# Reshaping a nanobody against a Labilibaculum helix-turn-helix protein

Our target is an HTH cro/C1-type domain-containing protein from Labilibaculum, or possibly one domain of it: MQKKFNINDRLGNLKAKEGAALRKAIALMMGRTREHVSRILNAPEGSSKDFPSEVIIRLADFFECNPEDLYNTPPRPINKKELFNVEHD

Our starting binder is a 116-residue nanobody: EVQLVESGGGLVQAGGSLRLFCAASGFTISDYITAWLRQAPGKRREWVALIFESGKTFYADSVKDRFTISRDNAKNTVSLQMNSLKPEDTAIYFCARDDDDGSLLWGQGTQVTVSS

Predicted complex (target, then binder):
Amino acid sequence: MQKKFNINDRLGNLKAKEGAALRKAIALMMGRTREHVSRILNAPEGSSKDFPSEVIIRLADFFECNPEDLYNTPPRPINKKELFNVEHD
Amino acid sequence: EVQLVESGGGLVQAGGSLRLFCAASGFTISDYITAWLRQAPGKRREWVALIFESGKTFYADSVKDRFTISRDNAKNTVSLQMNSLKPEDTAIYFCARDDDDGSLLWGQGTQVTVSS
């Protein structure tokens, strides 16, 4: 089953001590338990579980990527015409 | 006995500075990631700064370039230098460490009040 995020894979590619430290840092940034963080990290594709945007931005900066690169299927961009139908059906 | 104790809070005018201290006892502070978090009245607790075992630091955007987290291994303390303080910085400031059971170890907090 495909996961929503690739963040666990990125953390697993770090040295074990570094990966563990970053998981702890995420929990500290959220003020949450590591179990709570783990539930989000392991969320399946299509889940509504997510990190606060500030955590996503920090992780993207750490991994030197764009925020959307942390998702296995990046969120679909909202088209203004689609959302605010200014043309007739 | 494992403890974190915050100190250095107080009343300061906007634009002023304060230095907070987080004293660790019962463990070596450099073996852990330490964070400062804060909670303003009616708001959720938010992180402010982190310092890793390596000494690498990270800051919330709201405090970046105004606050500096540092560690003194000889004194077994982490500190937060807060410059250019704003009324929005008014909060109880906590230091926190990860705990082995996946929870967080918190201090009791120190009040910072920034008057306009």

Numbering runs sequentially along each chain and follows no antibody scheme. All the structures and binding effects we will discuss are computed, not measured.

Let's look at the site. A target helix presents a hydrophobic face made of A21, A25, L28 and M29, with the basic residues K24, R34 and R58 around it. The binder covers that face with I33, A35, W47, L50, F52 and L104. Its D61 forms a salt bridge with target R58, and its D98 with target K24, while its CDR3 loop makes backbone hydrogen bonds to target R34.

Each round starts from the best design so far, which we will call the working design.

## Round 1: A35L

We begin with A35L in CDR1, and the predicted interaction loses a great deal of strength against the starting design. The alanine rests against target L28; with leucine, the binder has no reliable placement. Leucine is also hydrophobic but much larger, so the likely problem is room. We keep alanine.

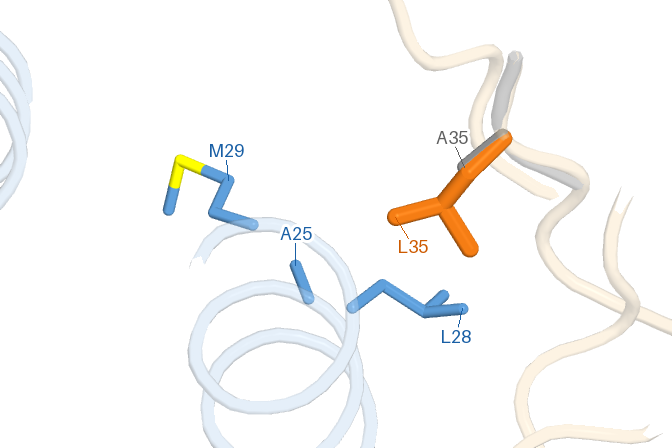
A35L is laid onto the earlier pose, with the old side chain gray, the new one orange, and target A25, L28 and M29 blue. These views use one predicted model apiece and draw its polar contacts as dashes; only those that persist from model to model count as bonds in the text.

## Round 2: D99R

The D99R change, in CDR3, is expected to leave this binder far better able to bind the target. Aspartate and arginine both make a backbone hydrogen bond to target R34, so the contacts don't explain why reversing the charge helps. D99R enters the working design.

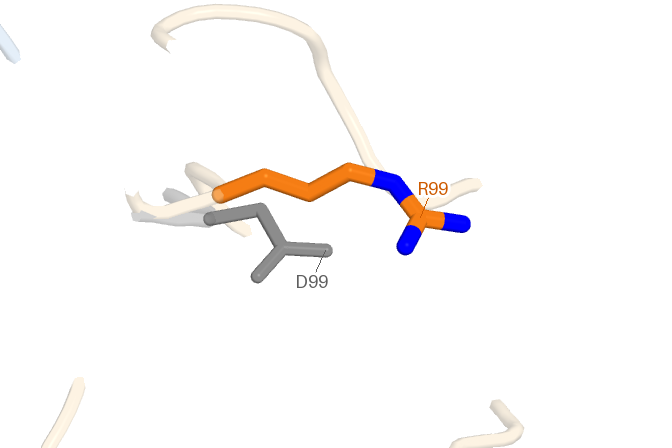
D99R is shown with no target residue near enough to draw.

## Round 3: D100L, D101W and L104M

Our model suggests that D100L, D101W and L104M together severely hinder recognition of the target. Beforehand, binder D100 makes a backbone hydrogen bond to target R34, D101 grazes that arginine, and L104 lies against target L28, G31 and R32. Afterward, no dependable pose emerges. The added hydrophobic bulk may disrupt CDR3, but we cannot single out one change, and we keep none.

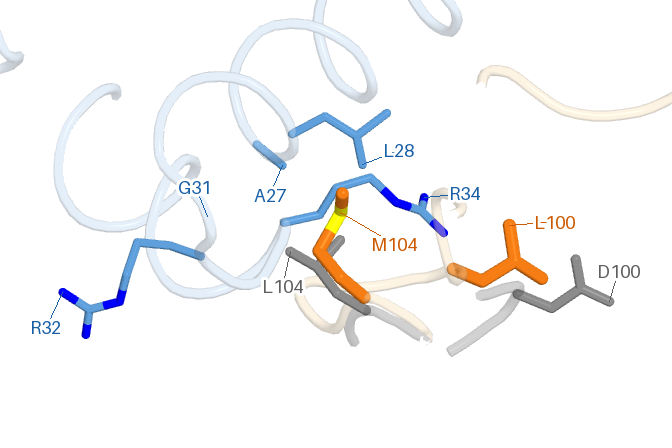
L104M and D100L are laid onto the earlier pose beside target A27, L28, G31, R32 and R34.

## Round 4: D100W

The D100W variant is predicted to show weaker binding than the working design. The backbone hydrogen bond to target R34 survives, but the large ring adds no contact, and binder R44 now lies close to target R32. Repulsion between those positive charges, or awkward bulk in the loop, could account for the loss. D100 stays.

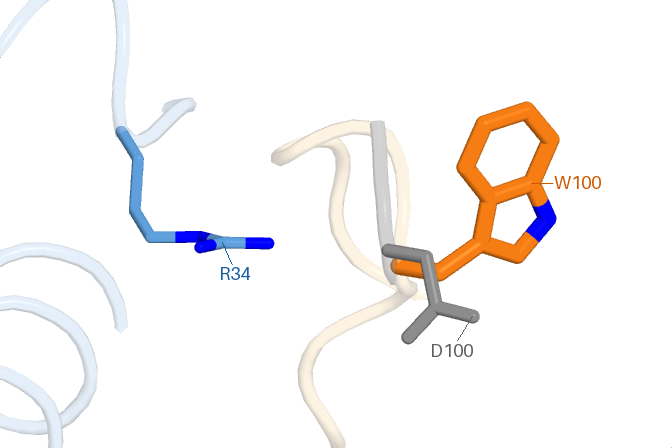
D100W appears beside target R34.

## Round 5: F52L

With F52L, in CDR2, the modelled interaction loses strength against the working design. Phenylalanine covers target A21 and A25, whereas leucine hardly reaches them. Binder L50 shifts from target L28 to A25, and binder Y59 loses its backbone hydrogen bond to target R58. The cost may come from thinner packing and this wider rearrangement together. We retain F52.

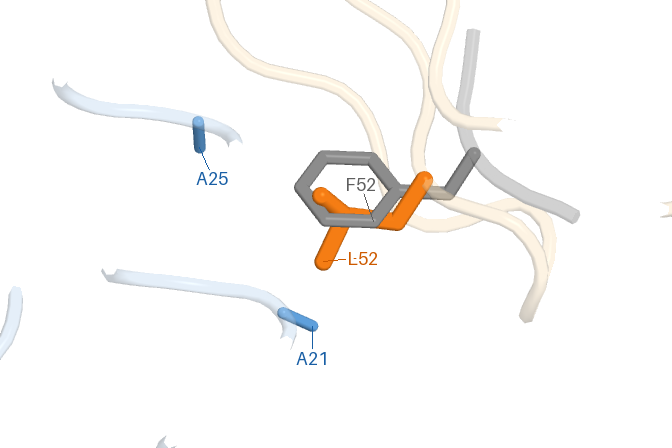
F52L is shown with target A21 and A25.

## Round 6: Y59S

The Y59S change is expected to leave the binder about as able to bind as before. Serine preserves the backbone hydrogen bond to target R58, which suggests the tyrosine ring is dispensable here. Binder L50 loses contact with target L28 at no evident cost. With nothing gained, we keep Y59.

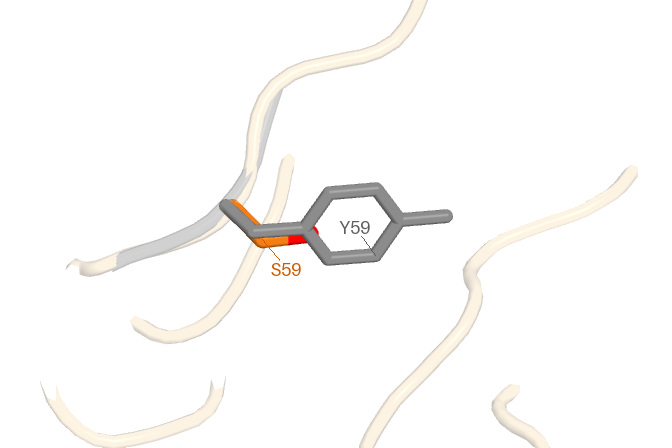
Y59S is shown with no target residue within drawing range.

## Round 7: F52M

Our model suggests that F52M has little effect on recognition. Methionine only brushes target A21, giving up the ring's packing on A21 and A25, while binder L50 picks up target A25. Since leucine also gave up that packing, its loss alone cannot explain round 5. Perhaps flexible methionine disturbs its neighbours less. The working design is unchanged.

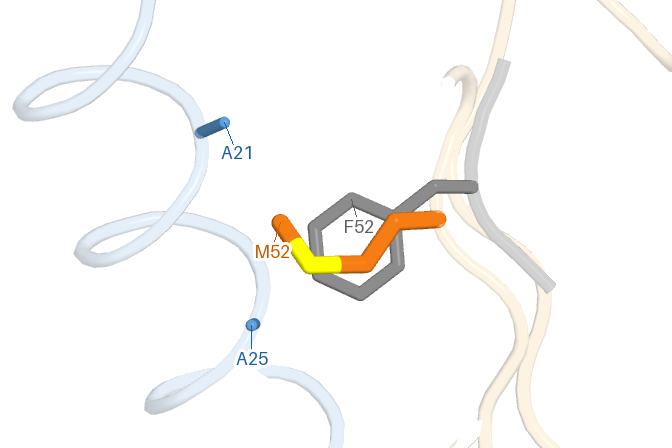
F52M appears with target A21 and A25.

## Round 8: I33P, F58R and S103T

The variant with I33P, F58R and S103T is predicted to bind much more weakly than the working design. At binder position 33, proline keeps target L28 but trades A21 for K24. Binder position 58 has no steady contact either way, and T103 settles against target T33, which serine only skimmed.

Elsewhere, binder L50 loses target M29, and binder L104 loses target L28. Poorer coverage of the hydrophobic face is a plausible cause, though we cannot assign it to one change. We discard all three.

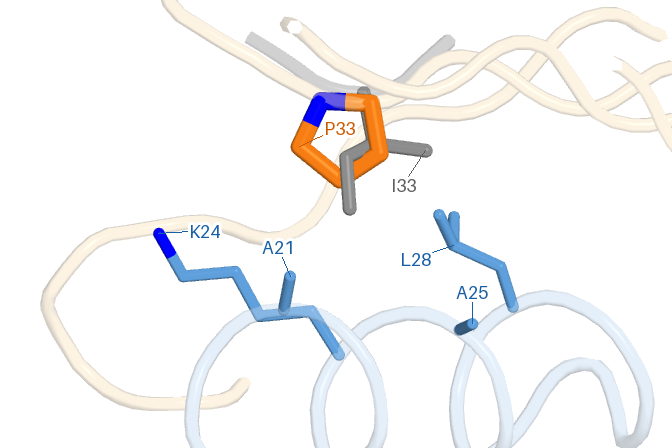
I33P is shown among target A21, K24, A25 and L28.

## Round 9: F58M

With F58M, the computed interaction gains strength over the working design. Phenylalanine had no lasting contact, but the binder's new M58 packs against the target's R58. Arginine has a hydrocarbon stem beneath its charged tip, and a flexible methionine may fit along it more easily than a rigid ring. Binder L50 also moves from target L28 to A25. We carry F58M forward alongside D99R.

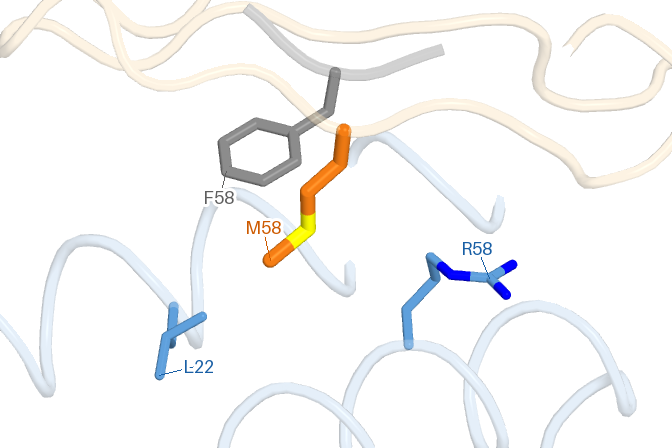
The binder's F58M appears with target L22 and R58.

## Round 10: S30G, K56R and D100P

Together, S30G, K56R and D100P are expected to leave the binder's ability to bind about the same. Binder position 30 makes no steady contact before or after. R56 just reaches target F62, where lysine had no stable partner, and P100 preserves the backbone hydrogen bond to target R34. The interface changes little, and we do not adopt this set.

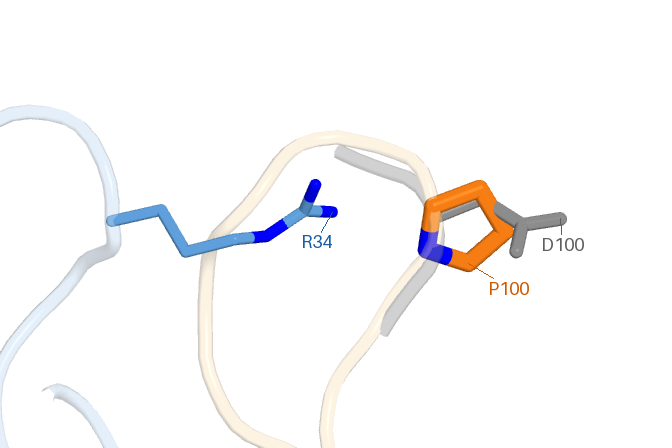
D100P is shown next to target R34.

## Round 11: F52L, R97Y and G102Y

Our model suggests that F52L, R97Y and G102Y greatly hinder recognition. In the working design, F52 covers target A21 and A25, R97 grazes target L28, and G102 bonds backbone to backbone with target R34. The variant cannot be placed with confidence. F52L was already unfavorable alone, and the tyrosines may additionally crowd CDR3, but their separate effects are unknown. We keep none of these changes.

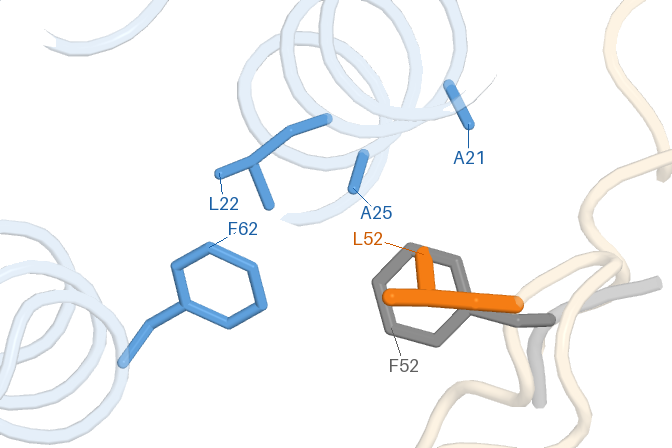
F52L is drawn with target A21, L22, A25 and F62.

## Round 12: T34I, K56R and D100P

The variant with T34I, K56R and D100P is predicted to show stronger binding than the working design. Binder R56 now lies against target F62, a contact lysine lacked, and arginine's flat charged group generally suits an aromatic ring. P100 retains the backbone hydrogen bond to target R34.

Binder position 34 has no steady target contact as either residue. Yet round 10 shared the other two changes and gave no gain, so I34 may help indirectly, or S30G may have masked a benefit. We carry all three forward.

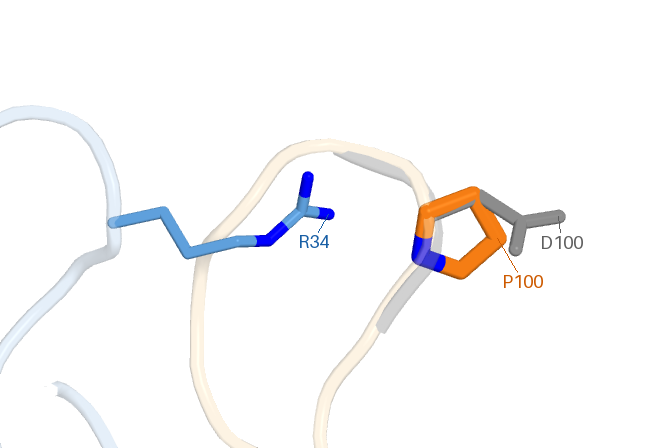
D100P is drawn alongside target R34.

## Round 13: P100S

With P100S, the modelled interaction roughly keeps the strength of the working design. The backbone hydrogen bond to target R34 persists, although binder D98 loses its salt bridge to that residue. Apparently neither the proline ring nor that bridge is essential in this setting. We stay with P100.

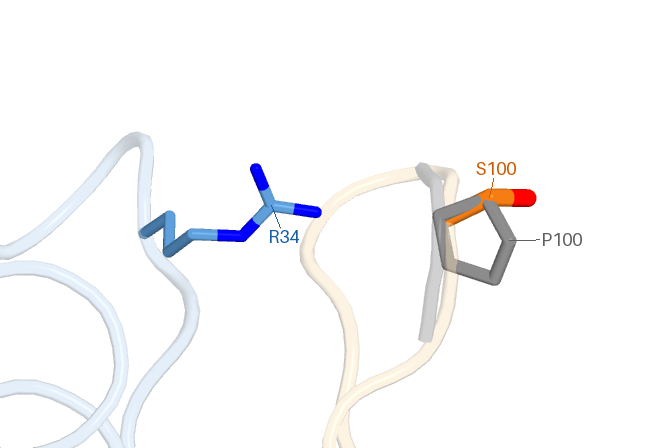
P100S appears next to target R34.

## Round 14: D98Y

The D98Y change is expected to leave the binder far less able to bind. By now, D98 packs against target K24 and R34 and forms its salt bridge with R34. Tyrosine yields no trustworthy pose. A small acid suits these basic neighbours, but round 13 lost the bridge without evident harm, so tyrosine's bulk may matter as well as the missing charge. We keep D98.

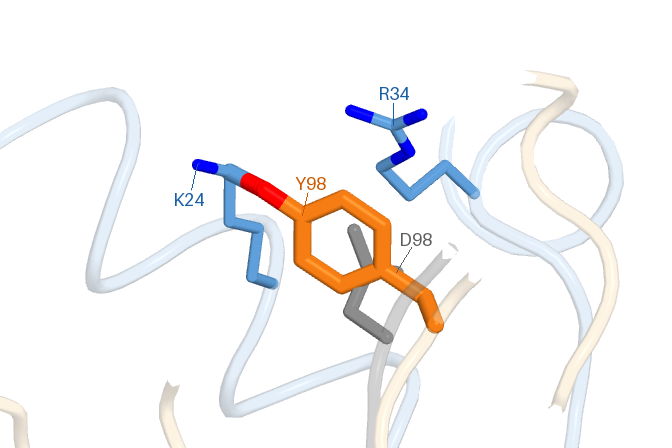
D98Y is shown with target K24 and R34.

## Round 15: Y59R, R99S and D101Y

Our model suggests that Y59R, R99S and D101Y sharply hinder recognition. Binder position 59 goes from skimming target E54 and R58 to a backbone hydrogen bond with R58. S99 keeps the backbone bond to target R34, and position 101 shifts its light touch from target R34 to E35. Binder M58 gains target M29, while binder R56 loses target F62.

Losing that contact, or the arginine that helped in round 2, might explain the drop, but neither is tested alone. The working design stands.

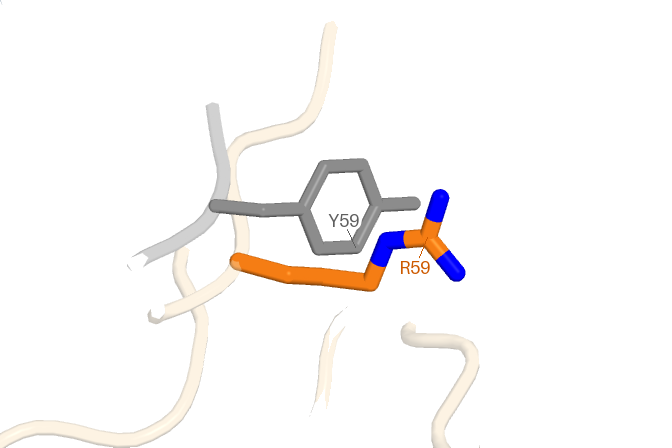
Y59R appears with no target residue close enough to include.

## Round 16: R56A, G102S and L104V

The variant with R56A, G102S and L104V is predicted to show far weaker binding than the working design. A56 no longer reaches target F62. V104 only brushes target L28, R32 and T33, where leucine packed against L28, G31 and R32. S102 keeps the backbone pairing with target R34 and adds contact with target E35.

Elsewhere, binder A35 loses target L28, and binder D61 loses both a backbone hydrogen bond and a like-charge approach to target E54. Binder M58 gains target M29, and binder Y59 regains its backbone bond to target R58. The lost packing probably outweighs the additions, though the changes are not separated. We adopt none.

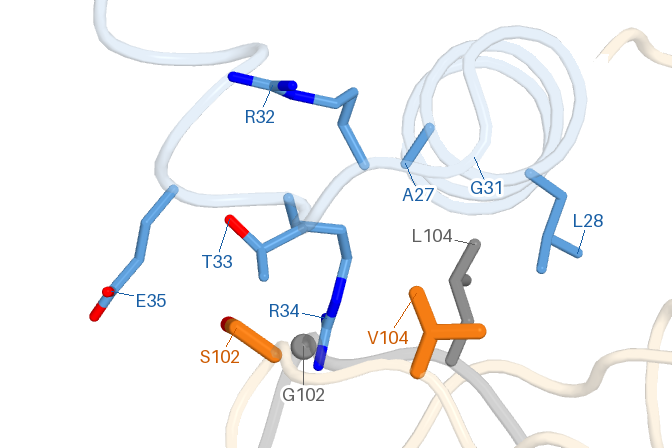
L104V and G102S are shown with target A27, L28, G31, R32, T33, R34 and E35.

## The resulting design

The best design overall comes from round 12 and carries T34I, K56R, F58M, D99R and D100P: EVQLVESGGGLVQAGGSLRLFCAASGFTISDYIIAWLRQAPGKRREWVALIFESGRTMYADSVKDRFTISRDNAKNTVSLQMNSLKPEDTAIYFCARDRPDGSLLWGQGTQVTVSS

Its interface is confidently modelled, and it is predicted to bind far better than the starting nanobody.

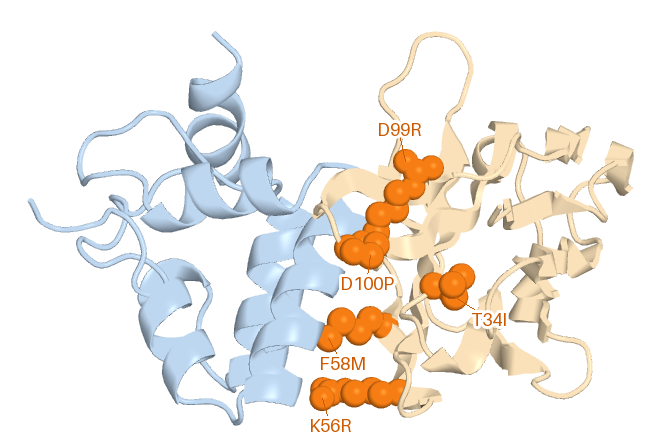
The final complex shows the target in pale blue and the binder in pale orange, with side chains that differ from the start as orange spheres.

## What this target wants from a binder

So what should you take away? The predictions favor close-fitting hydrophobic cover for target A21, A25, L28 and M29, supplied by binder I33, A35, W47, L50, F52 and L104. They prefer small alanine to leucine at position 35, and phenylalanine or methionine to leucine at 52.

Around target R58 and F62, the favored binder has an acid at 61 for the salt bridge, arginine at 56 against the aromatic ring, and methionine at 58. That methionine helped on its own, although its contact is not a steady feature of the final interface. Binder R56 and I34 are supported only as part of a group.

At target R34, the predictions favor backbone hydrogen bonds from binder positions 99, 100 and 102, with aspartate at 98. Arginine is strongly preferred to aspartate at 99, for reasons the contacts don't reveal. Position 100 accepts compact aspartate, proline or serine.

Finally, the predictions argue against bulky aromatics at binder positions 98 and 100. Less directly, through combined changes, they also discourage bulk at 101 and 102 and shorter side chains at 56 and 104.